Biochemist: The target is a bacterial antitoxin Xre/MbcA/ParS-like toxin-binding domain-containing protein: MSIALKPNPLSDRSRVLSTAVVEAARRLGLGSTDLNAIIGTSQPSASRLLNGKYFIPEGSKTWELSAHFIRLYRSVSSLVGGNDELARSWLKSGNQAFDNRHPLEVVKRVDGLLHVCEYLDAHRARV

The starting design is a 65-residue minibinder: MKDINEYSREEKIELIEPFINYYEFARKFYLRKKASGKDSEEYLRKLKELVEKKGKKIKLAKEKL

A model of the two together, with the target as the first chain:
């Protein structure tokens, strides 16, 4: 029986990743509209995901973007020392490194999501 | 990734500028929270410590330039 050659919404990995996505979204104060824009699902699927009624299929494009979104959350949380309120404010404030755009808007394009992750990784690593 | 010894002084300043930008943001956030009066003293103390920790790291990094 083949694994990971086709999207598999019921796999254990699908449930684990989907749970992590929902937790990250809630900690960052993201609703279905913002989450959909970042991980490339549909508006109904993003809403169902947040309500525990949908799981991201392993091997899908949404799965790959979601992995980067979880990376983003972990990097932002590390930046702000685990302070969710500060993380939310940082995401929603103009940032000179992104041409005074909000990081939250930058990450809604896949190239922007990767760029912000790389920016945060470079910022974090100086210890 | 470049070895730190291969960076010019100007390049080293550019590497720490994101830390400075974040620190200024976090400091302003703390001051706004303090001024609003909507938070517990314990929350404000922890937030202040968090922000000051970043400031100390920046000061040490600048001293090595």
């Amino acid at each position: 029986m083949s694994i990971a050659l086709k999207p598999n919404p019921l796999s254990d990995r699908s449930r684990v990743l989907s749970t992590a996505v929902v937790e990250a979204a809630r900690r960052l104060g993201l609703g279905s509209t913002d989450l959909n824009a970042i991980i490339g699902t549909s508006q109904p699927s993003a809403s169902r995901l947040l309500n525990g009624k949908y799981f991201i299929p392993e091997g899908s494009k949404t799965w790959e973007l979601s992995a980067h979104f979880i990376r983003l959350y972990r990097s932002v949380s590390s930046l702000v020392g685990g302070n969710d309120e500060l993380a939310r404010s940082w995401l929603k404030s103009g940032n000179q490194a992104f041409d005074n755009r909000h990081p939250l808007e930058v990450v809604k394009r896949v190239d922007g999501l990767l760029h912000v992750c790389e920016y945060l990784d470079a910022h974090r690593a100086r210890v | 990734m470049k070895d730190i010894n291969e960076y010019s002084r100007e390049e080293k300043i550019e590497l720490i500028e994101p830390f400075i930008n974040y620190y200024e943001f976090a400091r302003k956030f703390y001051l706004r929270k303090k001024a609003s009066g909507k938070d517990s003293e314990e929350y404000l103390r922890k937030l202040k410590e968090l922000v000051e920790k970043k400031g100390k790291k920046i000061k040490l990094a600048k001293e090595k330039l």

Where do they meet?

Structural biologist: The binder's first helix lays Y22, F25 and F29 across a largely hydrophobic target patch around L79, V80, L86 and W90. Binder P18 and F19 meet target Y119 and H123, while binder K33 and Y43 reach a polar edge at target N83 and E85. All structures and outcomes here are computed, not measured.

Biochemist: Would the F25Y variant hurt the binder's grip?

Structural biologist: Yes, predicted binding is far weaker. Binder F25 nestles among target L86, S89, W90 and S93, where an added hydroxyl may be costly to bury. That is an inference, since the variant cannot be placed reliably on the target.

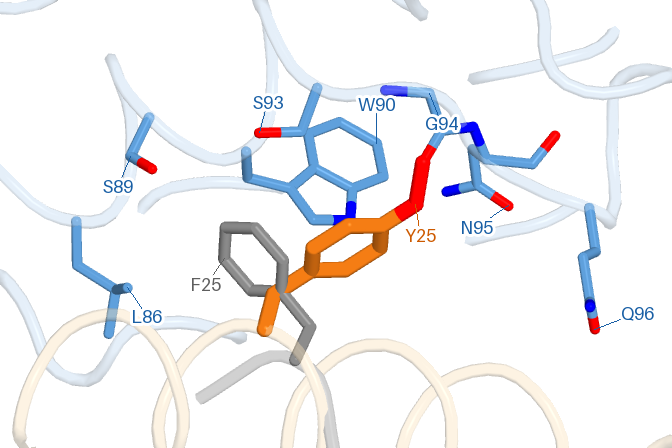
F25Y beside target L86, S89, W90 and S93, with the old side chain gray, the new one orange and target residues blue. The close-ups each come from a single predicted structure, whose polar contacts are dashed; only those that persist from model to model count as bonds in the text.

Biochemist: How would you categorise Y22F: affinity-enhancing, reducing or neutral?

Structural biologist: Strongly enhancing, by prediction, and it becomes the current lead. The ring keeps target L79, V80 and L86 and adds W90, while binder N21 gains a hydrogen bond to target N95. Shedding the hydroxyl probably suits these nonpolar neighbours.

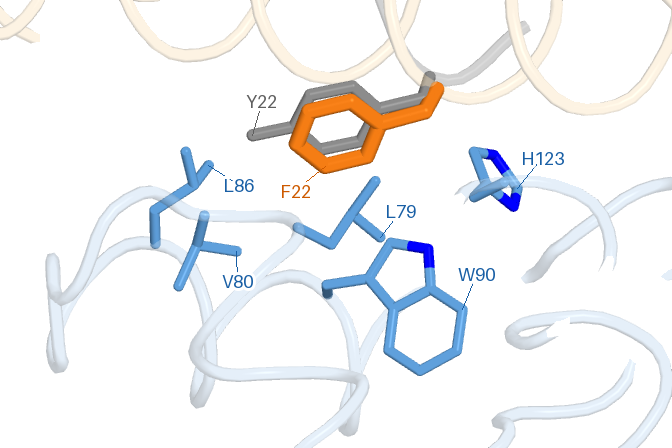
Y22F with target L79, V80, L86 and W90.

Biochemist: What would you expect from Y43T on that lead?

Structural biologist: Expect weaker binding. From the second helix, binder Y43 hydrogen-bonds to target N83 and E85. Threonine makes no lasting contact, and the bond from binder N21 to target N95 also disappears.

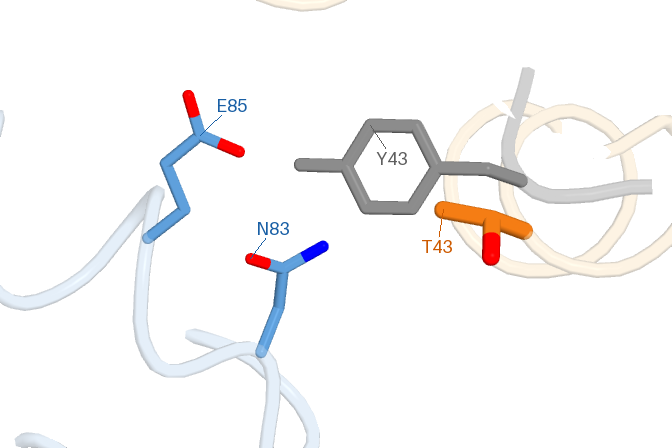
Y43T with target N83 and E85.

Biochemist: Your verdict on A26Y: help, hindrance or neither?

Structural biologist: A large predicted hindrance. Binder A26, in the first helix, only grazes target L86. Tyrosine may be too bulky there, though the variant yields no trustworthy bound arrangement to inspect.

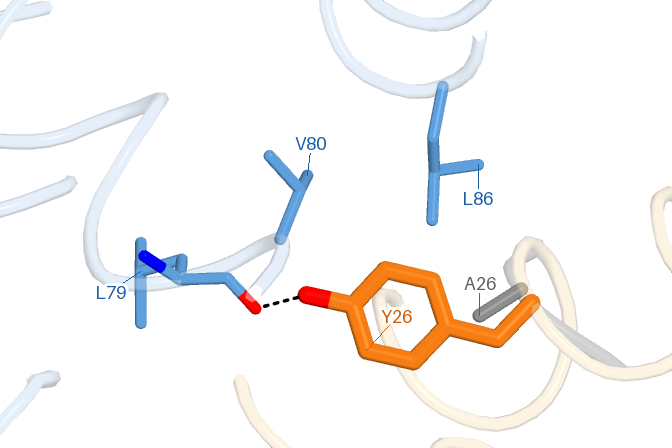
A26Y with target L79, V80 and L86.

Biochemist: Would D39N be a step backward?

Structural biologist: More like standing still, in the model. Binder loop residue D39 sits near target E85, both negatively charged. Asparagine removes that pairing without forming a stable contact, so the repulsion seems to cost little.

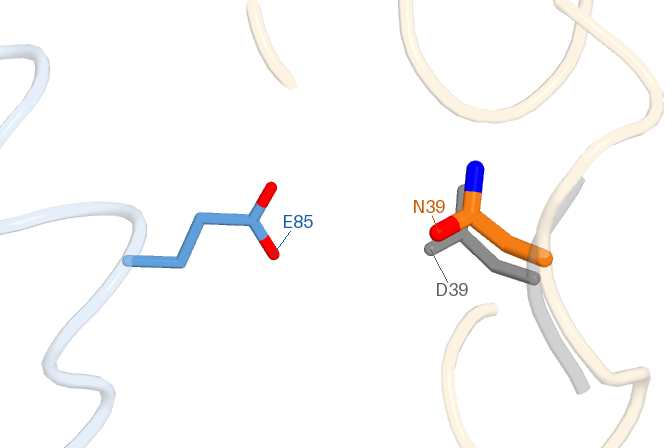
D39N with target E85.

Biochemist: So if I introduce Y43E, does binding go down?

Structural biologist: Yes, it is predicted to drop. Glutamate loses the tyrosine's hydrogen bonds to target N83 and E85, and its charge may be unwelcome near E85.

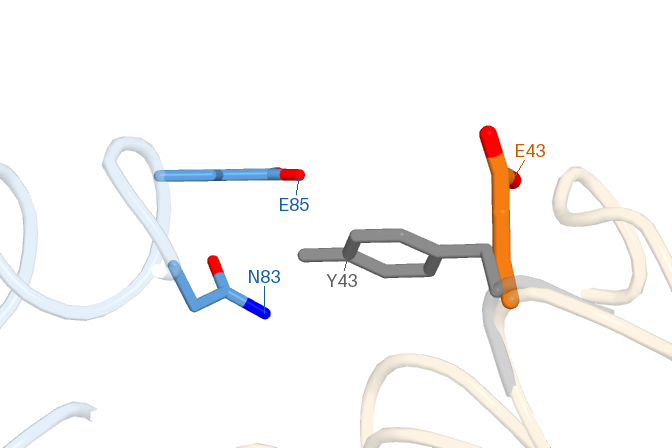
Y43E with target N83 and E85.

Biochemist: Would F19W loosen the binder's hold?

Structural biologist: No, predicted binding improves, and it joins Y22F in the current lead. Binder F19 rests against target H123. The larger tryptophan also reaches A125 and V127 and, having a ring NH, can hydrogen-bond to the backbone of A122. Binder K2 and I4 gain backbone pairing with target R126 too, suggesting that the target's tail is better anchored.

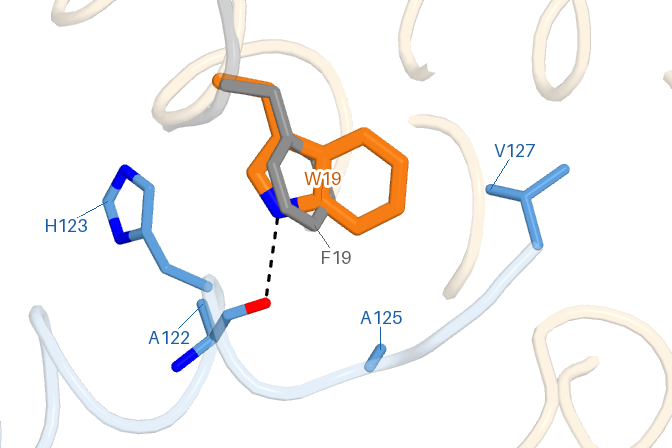
F19W with target A122, H123, A125 and V127.

Biochemist: Which category does L47N fall into?

Structural biologist: Affinity-neutral, as computed. Binder L47, in the second helix, brushes target N83 and L86. Asparagine adds a hydrogen bond to N83, perhaps merely replacing one with water. The lead keeps leucine.

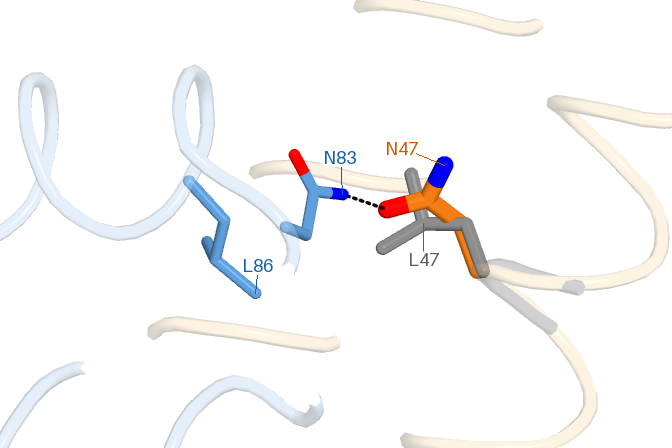
L47N with target N83 and L86.

Biochemist: What should I expect from Y43G?

Structural biologist: Expect roughly unchanged binding, although the bonds to target N83 and E85 vanish again. The contacts don't explain why glycine fares differently from threonine and glutamate. This lead contains W19, which might make those bonds dispensable, but no variant isolates that effect. Tyrosine stays.

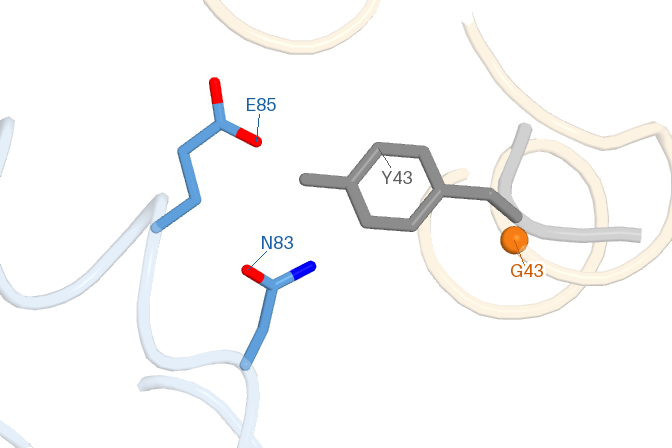
Y43G with target N83 and E85.

Biochemist: Is F29L a help, a hindrance or neither?

Structural biologist: A hindrance to modelled binding. Binder F29 lies against target E85, L86 and S89, whereas leucine only skims the last two. The broad ring probably covers this surface better.

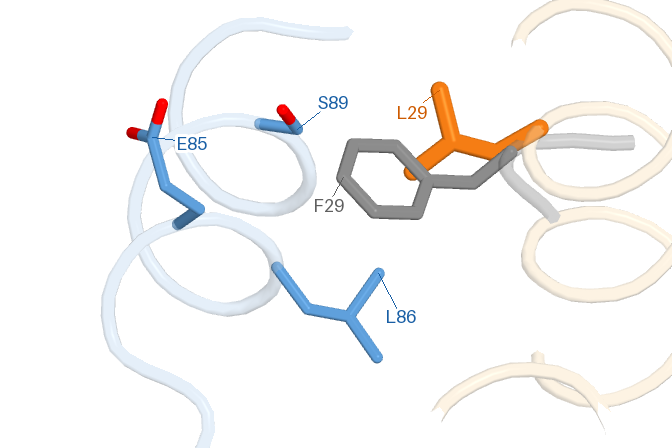
F29L with target E85, L86 and S89.

Biochemist: Would L60V set the binder back?

Structural biologist: No, predicted binding stays level. Either side chain contacts target V127 from the second helix. Binder K64 loses its own contact with that valine, apparently at little cost.

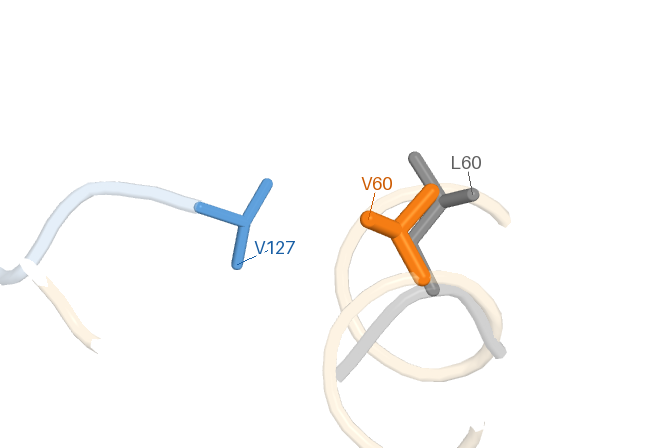
L60V with target V127.

Biochemist: If I make the D3E mutation, does binding fall?

Structural biologist: No, it is expected to hold steady. This binder loop residue scarcely meets target R126. Glutamate keeps the charge and adds only a glancing touch on target V127.

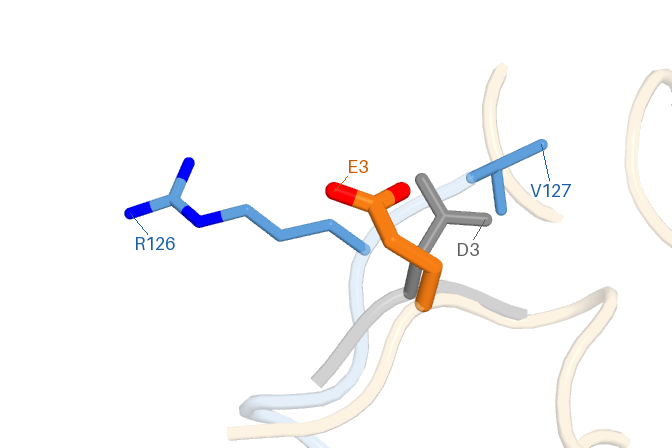
D3E with target R126 and V127.

Biochemist: Would F22Y hurt the current lead's grip?

Structural biologist: Yes, predicted binding weakens sharply. Tyrosine still contacts target L79, V80 and W90, and even hydrogen-bonds to the L79 backbone. However, binder W19 loses target A125 and shifts its hydrogen bond from A122 to H123. The added bond seemingly cannot repay burying a hydroxyl and disturbing the neighbours.

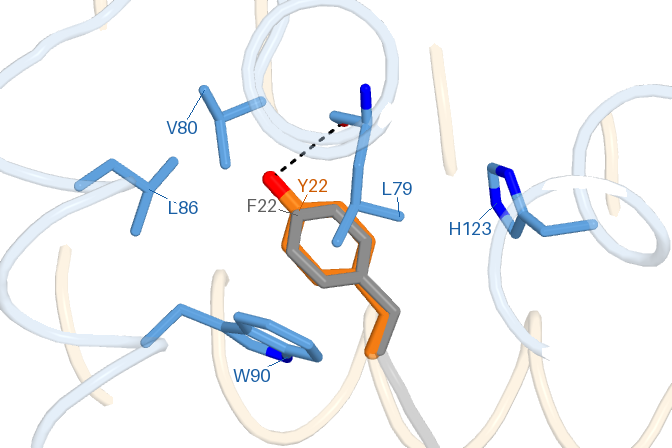
F22Y with target L79, V80, W90 and H123.

Biochemist: How would you classify K62L?

Structural biologist: Neutral for predicted affinity. Neither side chain engages the target from this second-helix position. A backbone hydrogen bond from binder P18 to target H123 drops out without evident penalty.

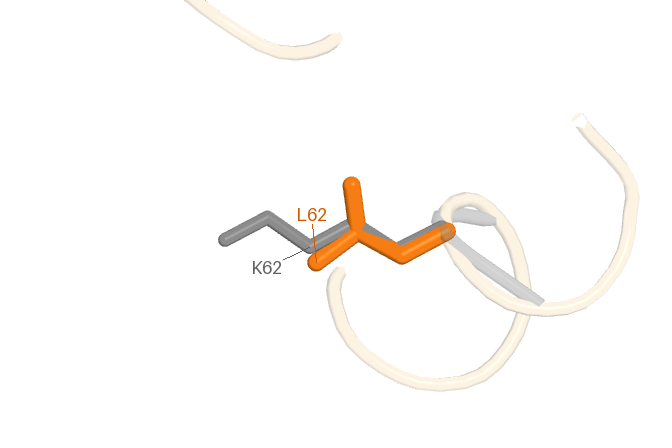
K62L, with no target residue near enough to draw.

Biochemist: What would you expect with K57S?

Structural biologist: Expect weaker binding. From the second helix, binder K57 hydrogen-bonds to the backbone of target H123 and A125 and leans on V127. Serine is probably too short to reach. The pairing of binder K2 and I4 with target R126 goes too, suggesting that lysine helps position the tail.

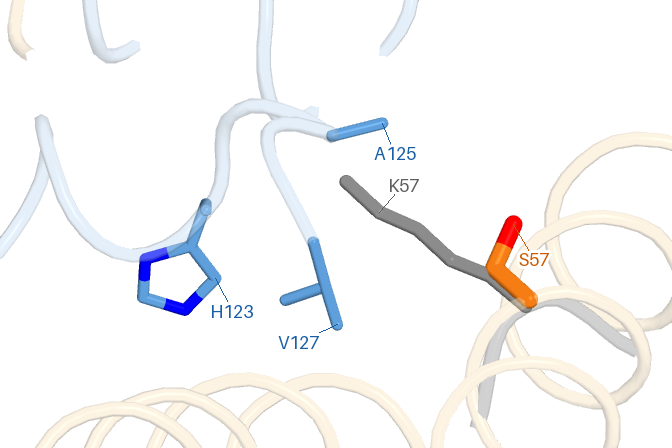
K57S with target H123, A125 and V127.

Biochemist: And your verdict on P18K?

Structural biologist: A predicted help, so it enters the current lead. Lysine preserves proline's contact with target Y119 and backbone hydrogen bond to H123. The gains lie nearby: binder N21 and F22 now engage target Y119, and F22 also meets target H123. Replacing rigid proline may let the first helix settle closer.

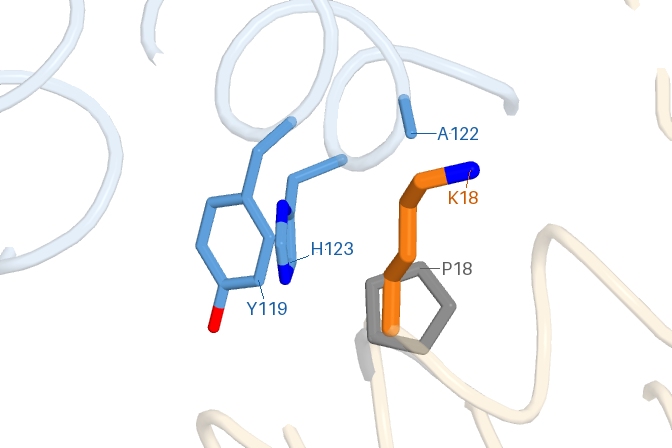
P18K with target Y119, A122 and H123.

Biochemist: Would M1W be a step backward?

Structural biologist: No, computed binding hardly moves. Binder M1 touches target R124 and R126, and tryptophan retains only R124. Extra bulk at this chain end seems to offer nothing.

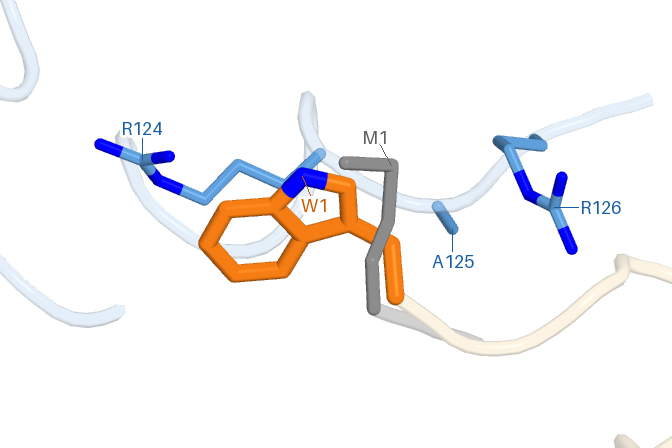
M1W with target R124, A125 and R126.

Biochemist: Which design ranks best overall?

Structural biologist: The one carrying P18K, F19W and Y22F, with a confidently modelled interface and far better predicted binding than the start: MKDINEYSREEKIELIEKWINFYEFARKFYLRKKASGKDSEEYLRKLKELVEKKGKKIKLAKEKL

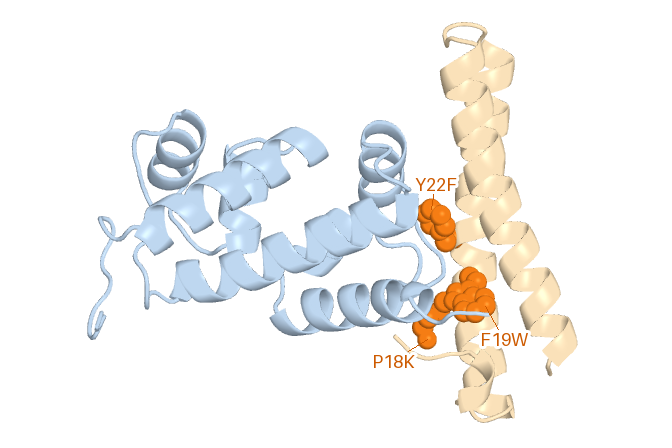
The final complex, with the target pale blue, the binder pale orange and the P18K, F19W and Y22F side chains as orange spheres.

Biochemist: So what does this target want from a binder?

Structural biologist: The predictions favor phenylalanines at binder positions 22, 25 and 29, covering the patch around target L86 and W90, with a small residue at 26. For the target's tail, they favor tryptophan at binder position 19 and lysine at 57, both reaching its backbone. At binder position 18, lysine outranks proline, though charge may not be the reason.

They disfavor tyrosine at binder positions 22, 25 and 26, leucine at 29 and serine at 57. At 43 they prefer tyrosine to threonine or glutamate, although glycine is tolerated in a design carrying W19. Above all, they favor keeping hydroxyls off the rings that meet the hydrophobic patch.